# Designing a minibinder for a haptophyte dehydratase

The target is 4a-hydroxytetrahydrobiopterin dehydratase from Haptophyta: MPALPRWQLSEDNKLIRTRFVARDWAAAMRFFNGVSAIAEAEGHHPDLHLTNFREVSVELSTHAIGGLSLPDLVLAAKIDAIDVPLSAKWLKSPEGQPYASTPKTACPAAAD

The starting design is a 79-residue minibinder: SLEPPKEVIEEFREAKEKGELEPDERMQFAVESRLVVLYLQYQKGDISEEEYESYRKELEEMKEELERRKKEKEKKKKQ

Predicted complex (target, then binder):
Amino acid sequence: MPALPRWQLSEDNKLIRTRFVARDWAAAMRFFNGVSAIAEAEGHHPDLHLTNFREVSVELSTHAIGGLSLPDLVLAAKIDAIDVPLSAKWLKSPEGQPYASTPKTACPAAAD
Amino acid sequence: SLEPPKEVIEEFREAKEKGELEPDERMQFAVESRLVVLYLQYQKGDISEEEYESYRKELEEMKEELERRKKEKEKKKKQ
């Protein structure tokens, strides 16, 4: 079972989600393209959300069973491996702590 | 919380006591999904290690029994 500190279990226990603030629009879009490649290869597609041009969230569940399955955790781990530049300001915030404490995908901070 | 594991465990026990336990995909998925949820609750710190190990052990025993019943059902179909 992978460790998923960036992912939060929903209150109804039916999905996991992660949220971050990308450095900019281009970083968010490259992240989604990376997710798309993984999703196609695995045959398992997350829900993707982009708001405020660079605020990203990803939700994973297995619709056929109405809840979480091991493939959801596997896909979350593969998504965590995508290198995405993040907002330096957000990384310093309490909300960014799960990403700041797992720096494997963090780029050097750029000015927001 | 631990709420989902208790519901699945109680459902399994009741079906077994009534002789109604079928090793179908729905029950197998319910048990496997609850193991995933239980792990995430433990990782998050919502449950103690003692609680996690206790429920994990029970859910794994349920999973093994469902697998055993599935194999027996498939064996009967081939005969």
């Amino acid at each position: 079972m992978p460790a998923l500190p960036r992912w939060q279990l929903s209150e109804d226990n039916k999905l996991i989600r992660t949220r971050f603030v990308a450095r900019d629009w281009a970083a968010a879009m490259r992240f989604f393209n990376g997710v798309s490649a993984i999703a196609e290869a695995e045959g398992h597609h997350p829900d993707l959300h982009l708001t405020n041009f660079r605020e990203v969230s990803v939700e994973l569940s297995t619709h056929a069973i109405g809840g979480l399955s091991l493939p959801d955790l596997v896909l979350a781990a593969k998504i965590d491996a995508i290198d995405v530049p993040l907002s330096a300001k957000w990384l310093k915030s309490p909300e960014g702590q799960p990403y700041a404490s797992t720096p494997k995908t963090a780029c050097p901070a750029a000015a927001d | 919380s631990l709420e989902p594991p208790k519901e699945v465990i109680e459902e399994f026990r009741e079906a077994k006591e009534k002789g109604e336990l079928e090793p179908d995909e729905r029950m197998q998925f319910a048990v496997e999904s609850r193991l995933v949820v239980l792990y995430l609750q433990y990782q998050k710190g919502d449950i103690s290690e003692e609680e996690y190990e206790s429920y994990r052990k029970e859910l794994e025993e349920m999973k093994e029994e469902l697998e055993r019943r599935k194999k027996e059902k498939e064996k009967k179909k081939k005969q």

The site joins the target's N-terminal stretch, from Met1 to Asn13, with the loop and helix running from Ile65 to Leu73. The binder meets it with its second helix.

All structures and binding outcomes here are computed, not measured. Each mutant is made from, and compared with, the best design so far, called the incumbent. Substitutions are always in the binder.

## Mutant 1

What is the expected effect of Ser33Arg with Gln43Phe? Ser33 hydrogen-bonds to the backbone of the target's Leu68, while Gln43 only grazes the target's Ala3.

Binding is likely much impaired, and no reliable complex emerges. Arginine may be too long to replace serine's close backbone bond, though this pair cannot show which substitution is responsible.

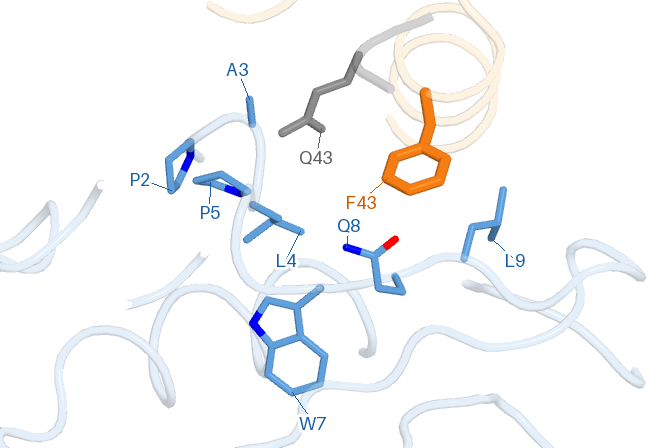
Gln43Phe near the target's Pro2 to Pro5 and Trp7 to Leu9, with the old side chain gray, the new one orange and target residues blue. Each close-up shows one of several predicted models, with close polar atoms joined by dashes; the text goes by what most predictions agree on, which may be fewer bonds.

## Mutant 2

Is Phe29Met with Ser33Arg predicted to make a stronger or weaker binder? Phe29 rests against the target's Ile65, and Ser33 bonds to its Leu68 backbone.

Far weaker, by prediction, with no dependable placement on the target. Methionine preserves the hydrophobic character of position 29, so suspicion falls on Arg33, shared with mutant 1.

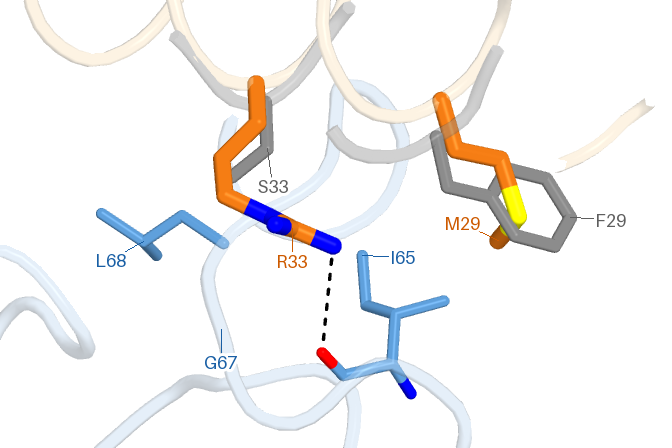
Ser33Arg and Phe29Met beside the target's Ile65, Gly67 and Leu68.

## Mutant 3

Would Phe29Met with Lys44Tyr be worth keeping? Phe29 contacts the target's Ile65, whereas Lys44 just brushes its Gln8.

Yes, predicted binding improves, and this becomes the incumbent. Met29 retains the Ile65 contact. Tyr44 hydrogen-bonds to the backbone of the target's Leu4 and Trp7 and lies against its Leu9. The binder's Val36, Val37 and Tyr39 also gain contacts with the target's Leu70, Leu68 and Leu73, respectively.

Tyrosine plausibly suits this spot because its ring covers a hydrophobic side chain while its hydroxyl can reach exposed backbone. Met29 may contribute too.

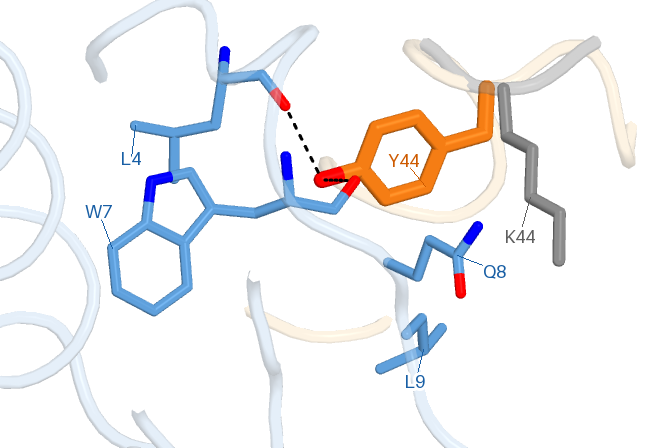
Lys44Tyr among the target's Leu4, Trp7, Gln8 and Leu9.

## Mutant 4

Would Val37Met, Gln41Tyr, Gln43Thr and Tyr44Met strengthen the predicted grip? Val37 touches the target's Asn13 and Leu68, and Gln41 skims its Leu9 and Asn13. Gln43 now meets the target's Ala3 and bonds to its Leu4 backbone, which Tyr44 also holds, along with Trp7 and Leu9.

No, the modelled grip weakens sharply and the pose becomes uncertain. Methionine cannot reproduce tyrosine's hydrogen bonds, a likely cost, but any of the four substitutions could matter.

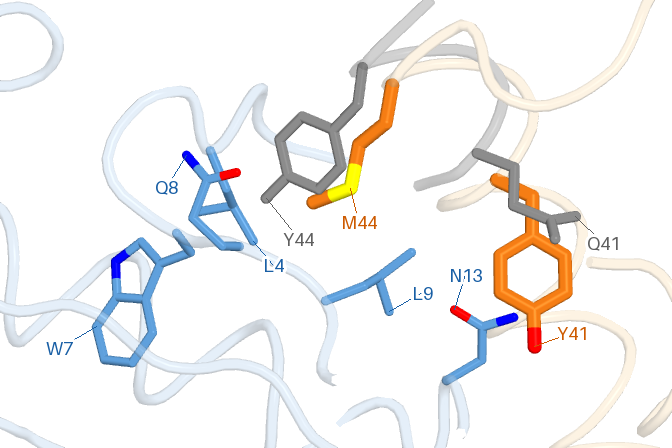
Tyr44Met and Gln41Tyr near the target's Leu4, Trp7, Gln8, Leu9 and Asn13.

## Mutant 5

A colleague wonders whether Val36Trp with Tyr39Asp is predicted to bind more or less tightly than the incumbent; which is it? Val36 nestles against the target's Ser69, Leu70 and Leu73. Tyr39 touches its Met1, Pro2 and Leu73, bonding to the backbone of Met1 and Pro2.

Much less tightly, the prediction suggests, and no convincing complex forms. Tryptophan may overfill valine's space, while aspartate puts a charge where a ring covered nonpolar surface.

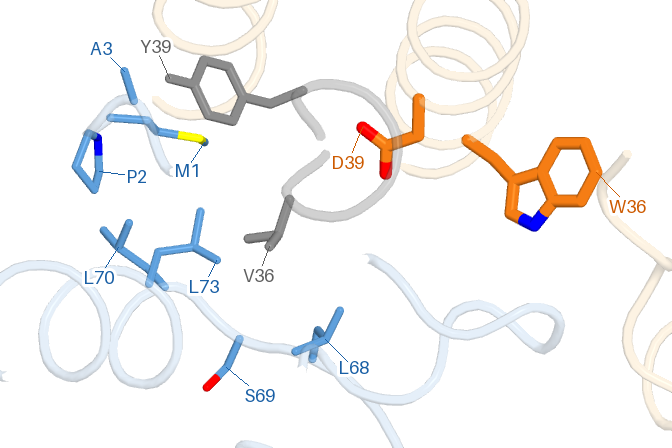
Val36Trp and Tyr39Asp, overlaid on the incumbent's pose, near the target's Met1, Pro2, Ser69, Leu70 and Leu73.

## Mutant 6

How do Leu40Arg and Gln41Lys rate as a modification? Leu40 sits against the target's Leu9 and Leu73, while Gln41 lightly touches its Leu9 and Asn13.

Very harmful, most likely: the binder has no well-defined position. Leu40 links the two parts of the site, and placing a charge between the target's leucines is probably costly. Lys41's share is unknown.

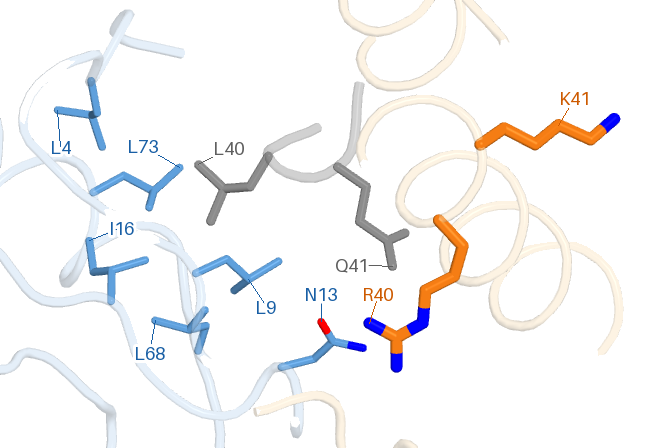
Leu40Arg and Gln41Lys, overlaid on the incumbent's pose, near the target's Leu9, Asn13, Ile16 and Leu73.

## Mutant 7

What outcome is expected from Lys6Arg with Gln43Phe? Lys6, in the first helix, has no lasting target contact. Gln43 touches the target's Ala3 and bonds to its Leu4 backbone.

Binding is likely improved, and both substitutions enter the incumbent. Arg6 stays clear of the target, while Phe43 spreads across its Ala3, Leu4 and Pro5. Glutamine's hydrogen bond disappears, as does the one from the binder's Tyr39 to the target's Met1.

Broader nonpolar contact appears to outweigh those losses, although Arg6 could help indirectly. Phe43's acceptance here also points to Arg33 as the trouble in mutant 1.

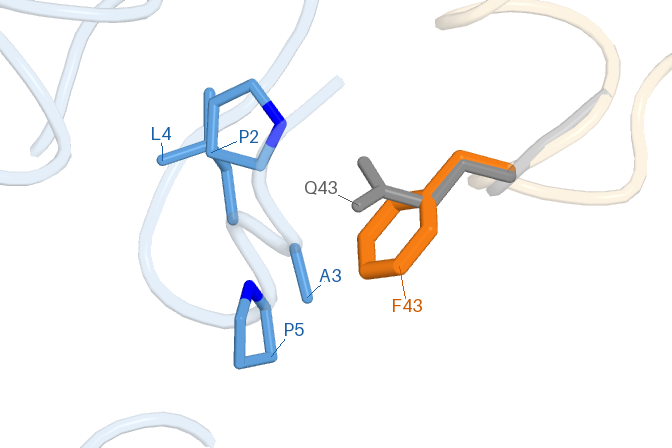
Gln43Phe beside the target's Pro2, Ala3, Leu4 and Pro5.

## Mutant 8

Is the binder expected to be stronger or weaker with Ser33Arg and Asp46Ala? Ser33 bonds to the target's Leu68 backbone, and Asp46, in a loop, makes no regular target contact.

It is predicted to be far weaker, without a trustworthy pose. Only position 33 lies at the interface, so arginine is the likelier cause.

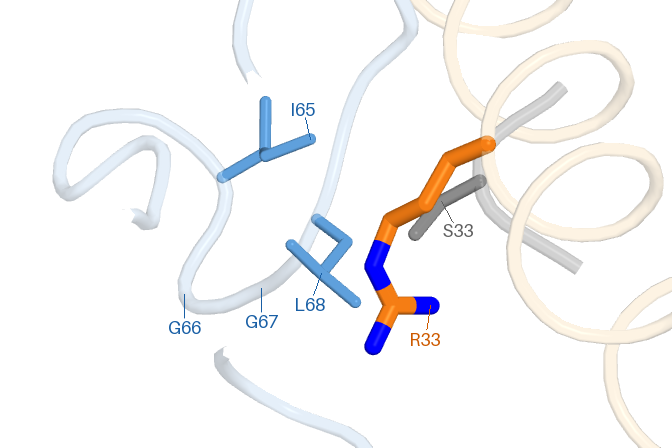
Ser33Arg next to the target's Ile65, Gly66, Gly67 and Leu68.

## Mutant 9

Are Ser33Arg and Glu50Lys worth adopting? Ser33 has its bond to the target's Leu68, while Glu50, in the third helix, has no stable partner on the target.

No, computed binding declines steeply, leaving the complex unresolved. Arg33 probably crowds the target's loop, whatever the charge at position 50.

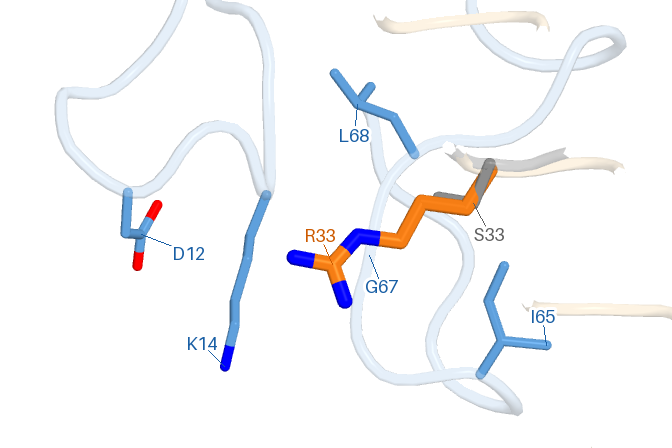
Ser33Arg with the target's Asp12, Lys14, Ile65, Gly67 and Leu68.

## Mutant 10

Do Glu25Met and Ser33Arg tighten the modelled hold on the target? Glu25 makes no consistent contact, and Ser33 bonds to the target's Leu68 backbone.

No, the predicted hold is much looser and the placement unreliable. Arg33 has now fared badly with five different companions, which strongly suggests that it is the obstacle.

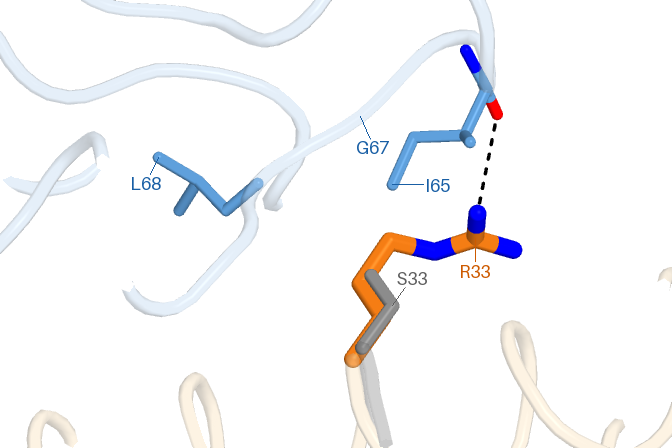
Ser33Arg facing the target's Ile65, Gly67 and Leu68.

## Mutant 11

Colleagues disagree over whether Gln41Phe with Tyr44Leu helps or hurts predicted binding; which view holds? Gln41 grazes the target's Leu9 and Asn13. Tyr44 lies along its Trp7, Gln8 and Leu9 and bonds to the Leu4 and Trp7 backbone.

The pair is expected to hurt greatly, and yields no credible pose. Leucine, like methionine earlier, is hydrophobic but lacks tyrosine's ring and hydroxyl. Both mutants also put an aromatic residue at 41, however, so the causes remain entangled.

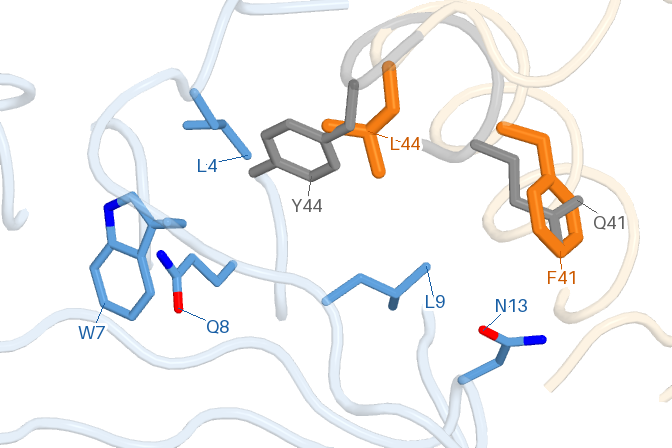
Tyr44Leu and Gln41Phe near the target's Leu4, Trp7, Gln8, Leu9 and Asn13.

## Mutant 12

How should Ser33Lys, Leu35Met, Val36Ile and Gln41Glu be rated together? Ser33 bonds to the target's Leu68, and Val36 contacts its Ser69, Leu70 and Leu73. Leu35 and Gln41 only skim the target, at Met1 and at Leu9 and Asn13, respectively.

Most likely very harmful, with no settled binding position. Lysine is long and positive like arginine, so it may cause the same problem at 33. The other substitutions cannot be judged separately.

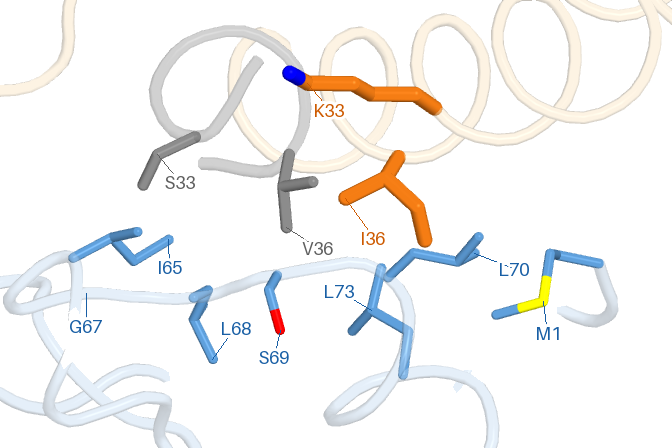
Val36Ile and Ser33Lys near the target's Ile65, Leu68, Ser69, Leu70 and Leu73.

## Mutant 13

What should be expected of Pro4Ala, Pro5Ser, Asp24Asn and Met27Arg? None of these binder residues touches the target consistently. The prolines lie in the first helix, Asp24 in a loop and Met27 in the second helix.

Binding is likely improved, and all four are carried forward. The new residues make no lasting target contacts either, so the interface does not explain the gain. An effect on the binder's own fold or charge is possible.

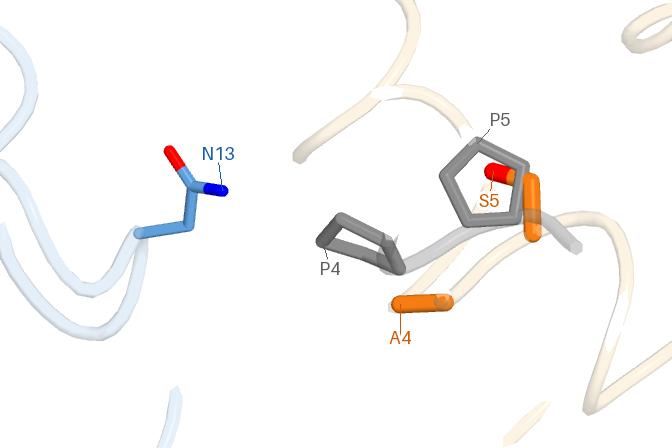
The binder's Pro4Ala and Pro5Ser, with the target's Asn13.

## Mutant 14

Are Met29Glu, Tyr39Ile, Leu40Phe and Tyr44Trp expected to give a stronger or weaker binder? On the target, Met29 touches Ile65, Tyr39 covers Met1, Pro2 and Leu73, and Leu40 meets Leu9 and Leu73. Tyr44 engages Leu4, Trp7, Gln8 and Leu9.

Much weaker, as modelled, and the binder cannot be placed with confidence. Glutamate brings charge to a hydrophobic contact, isoleucine cannot make Tyr39's backbone bond, and the larger rings may not fit. No single culprit can be identified.

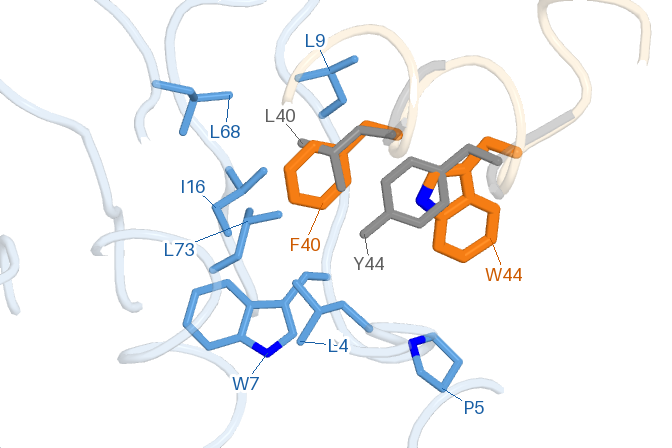
Tyr44Trp and Leu40Phe, overlaid on the incumbent's pose, near the target's Leu4, Trp7, Leu9 and Leu73.

## Mutant 15

Do Leu38Val and Asp46Ala merit keeping? Neither Leu38, in the second helix, nor Asp46 has a regular target contact.

Not especially; predicted binding barely changes, and the incumbent stays. Both new side chains remain off the interface, which probably explains the tolerance, although the binder's Tyr39 loses its nonpolar contact with the target's Pro2. Ala46's apparent harmlessness further implicates Arg33 in mutant 8.

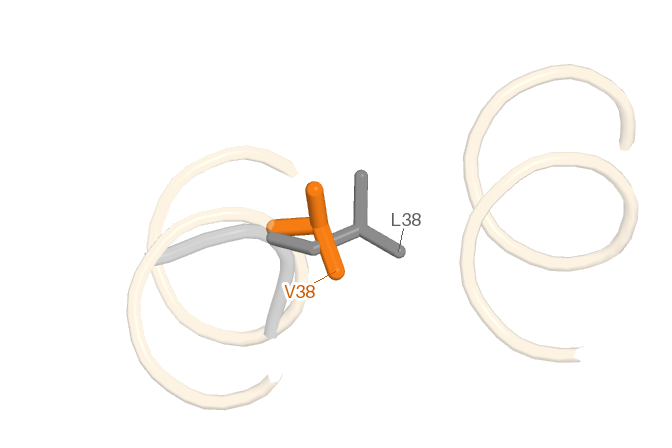
Leu38Val, with no target residue close enough to draw.

## Mutant 16

Would Val36Gln with Tyr39Ile firm up the predicted grip? Val36 fits against the target's Ser69, Leu70 and Leu73. Tyr39 covers its Met1, Pro2 and Leu73 and bonds to the Pro2 backbone.

No, the computed grip is far weaker, with no reliable arrangement. Glutamine brings a polar amide to a leucine-rich patch, and isoleucine probably falls short of the target's N-terminus.

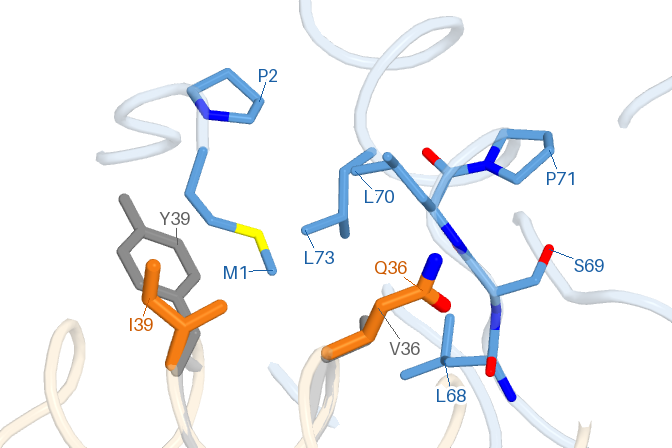
Tyr39Ile and Val36Gln, overlaid on the incumbent's pose, near the target's Met1, Pro2, Ser69, Leu70 and Leu73.

## Mutant 17

A colleague asks how Met29Tyr with Tyr39Leu compares with the incumbent; what is the answer? Met29 touches the target's Ile65, while Tyr39 spans its Met1, Pro2 and Leu73.

It is predicted to bind far more poorly. Tyr29 still contacts the target's Ile65, but Leu39 merely grazes Leu73, giving up Met1, Pro2 and the backbone bond. The binder's Phe43 also loses the target's Leu4 and Pro5, and Val37 loses Leu68.

This suggests that Tyr39 steadies the target's N-terminal stretch for neighbouring contacts, though Tyr29 might also shift the helix.

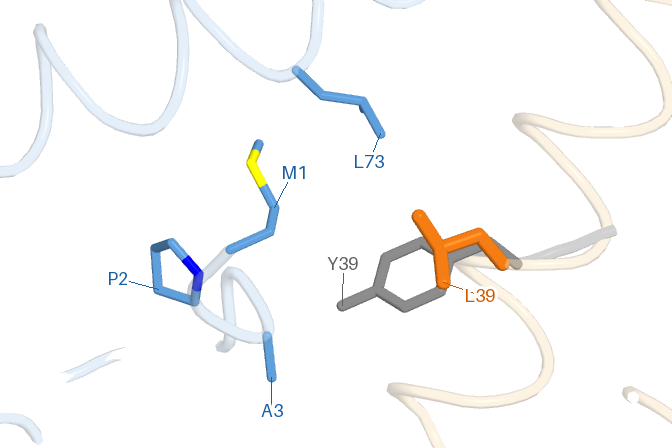
Tyr39Leu near the target's Met1, Pro2, Ala3 and Leu73.

## Mutant 18

What rating do Ser33Trp, Leu35Gln, Val37His and Leu40Gly earn? On the target, Ser33 bonds to Leu68, Leu35 brushes Met1, Val37 meets Asn13 and Leu68, and Leu40 contacts Leu9 and Leu73.

Severely harmful, in all likelihood, and no dependable complex is predicted. Tryptophan and histidine add bulk near the target's Leu68, while glycine removes a central hydrophobic side chain and may destabilize the helix. Any of these could suffice.

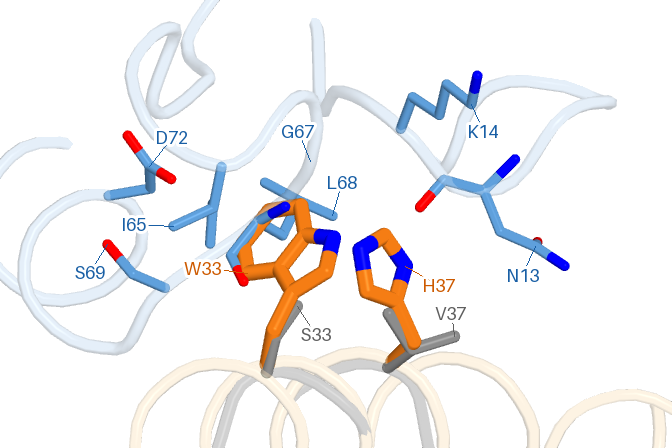
Ser33Trp and Val37His near the target's Asn13, Ile65, Gly67 and Leu68.

## Mutant 19

What is the expected result of Val36Asn, Tyr39Phe, Leu40Ile and Phe43Met? On the target, Val36 touches Ser69, Leu70 and Leu73, and Leu40 touches Leu9 and Leu73. Tyr39 covers Met1, Pro2 and Leu73 with a backbone bond to Pro2, while Phe43 covers Ala3 to Pro5.

Binding is likely greatly impaired, with the pose left undetermined. Asparagine makes a hydrophobic contact polar, and phenylalanine lacks tyrosine's hydroxyl. Even the milder substitutions alter shape, so the loss may be cumulative.

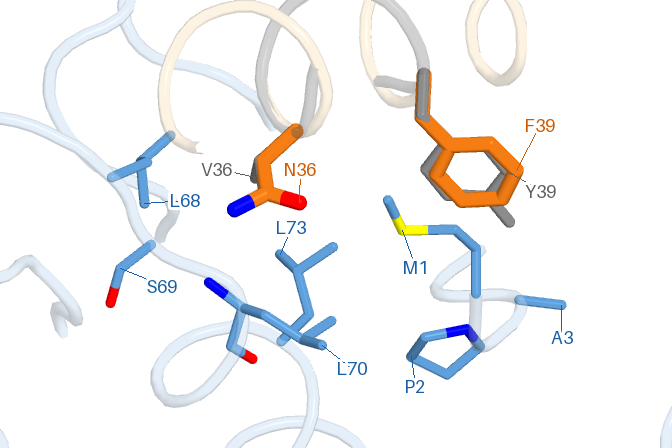
Tyr39Phe and Val36Asn, overlaid on the incumbent's pose, near the target's Met1, Pro2, Ser69, Leu70 and Leu73.

## The resulting design

The best design overall is mutant 13: SLEASREVIEEFREAKEKGELEPNERRQMAVESRLVVLYLQYFYGDISEEEYESYRKELEEMKEELERRKKEKEKKKKQ

It carries Pro4Ala, Pro5Ser, Lys6Arg, Asp24Asn, Met27Arg, Phe29Met, Gln43Phe and Lys44Tyr. Its interface is modelled with confidence, and its predicted binding is far better than the starting design's.

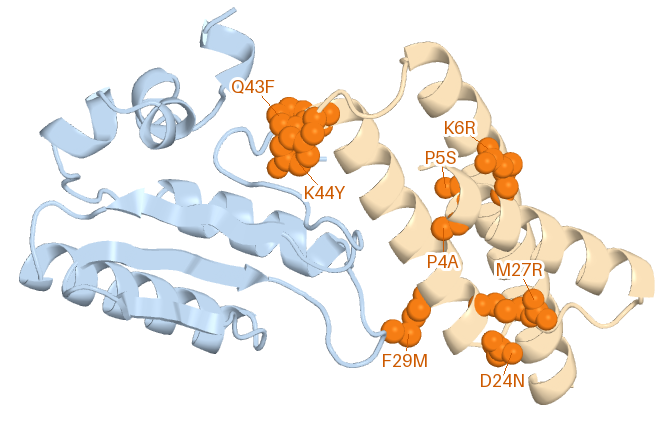
The whole final complex, with the target pale blue, the binder pale orange and side chains that differ from the start as orange spheres.

## What does this target want from a binder?

The predictions favor a helix with compact hydrophobic side chains at its centre. The binder's Val36, Val37 and Leu40 together cover the target's Leu9, Leu68, Leu70 and Leu73. Beside them, small, polar Ser33 bonds to the target's Leu68 backbone, and nonpolar Met29 meets its Ile65.

Along the target's N-terminal stretch, the predictions favor aromatic rings. The binder's Phe43 covers Ala3 to Pro5, while Tyr39 and Tyr44 combine nonpolar contact with backbone hydrogen bonds, to Pro2 and to Leu4 and Trp7, respectively.

They disfavor long or bulky residues at 33, most clearly arginine. Mutants that put polar or much larger side chains at 36 or 40, or that replace tyrosine at 39 or 44, also fare badly. Because substitutions always came in groups, these preferences for individual positions remain inferences.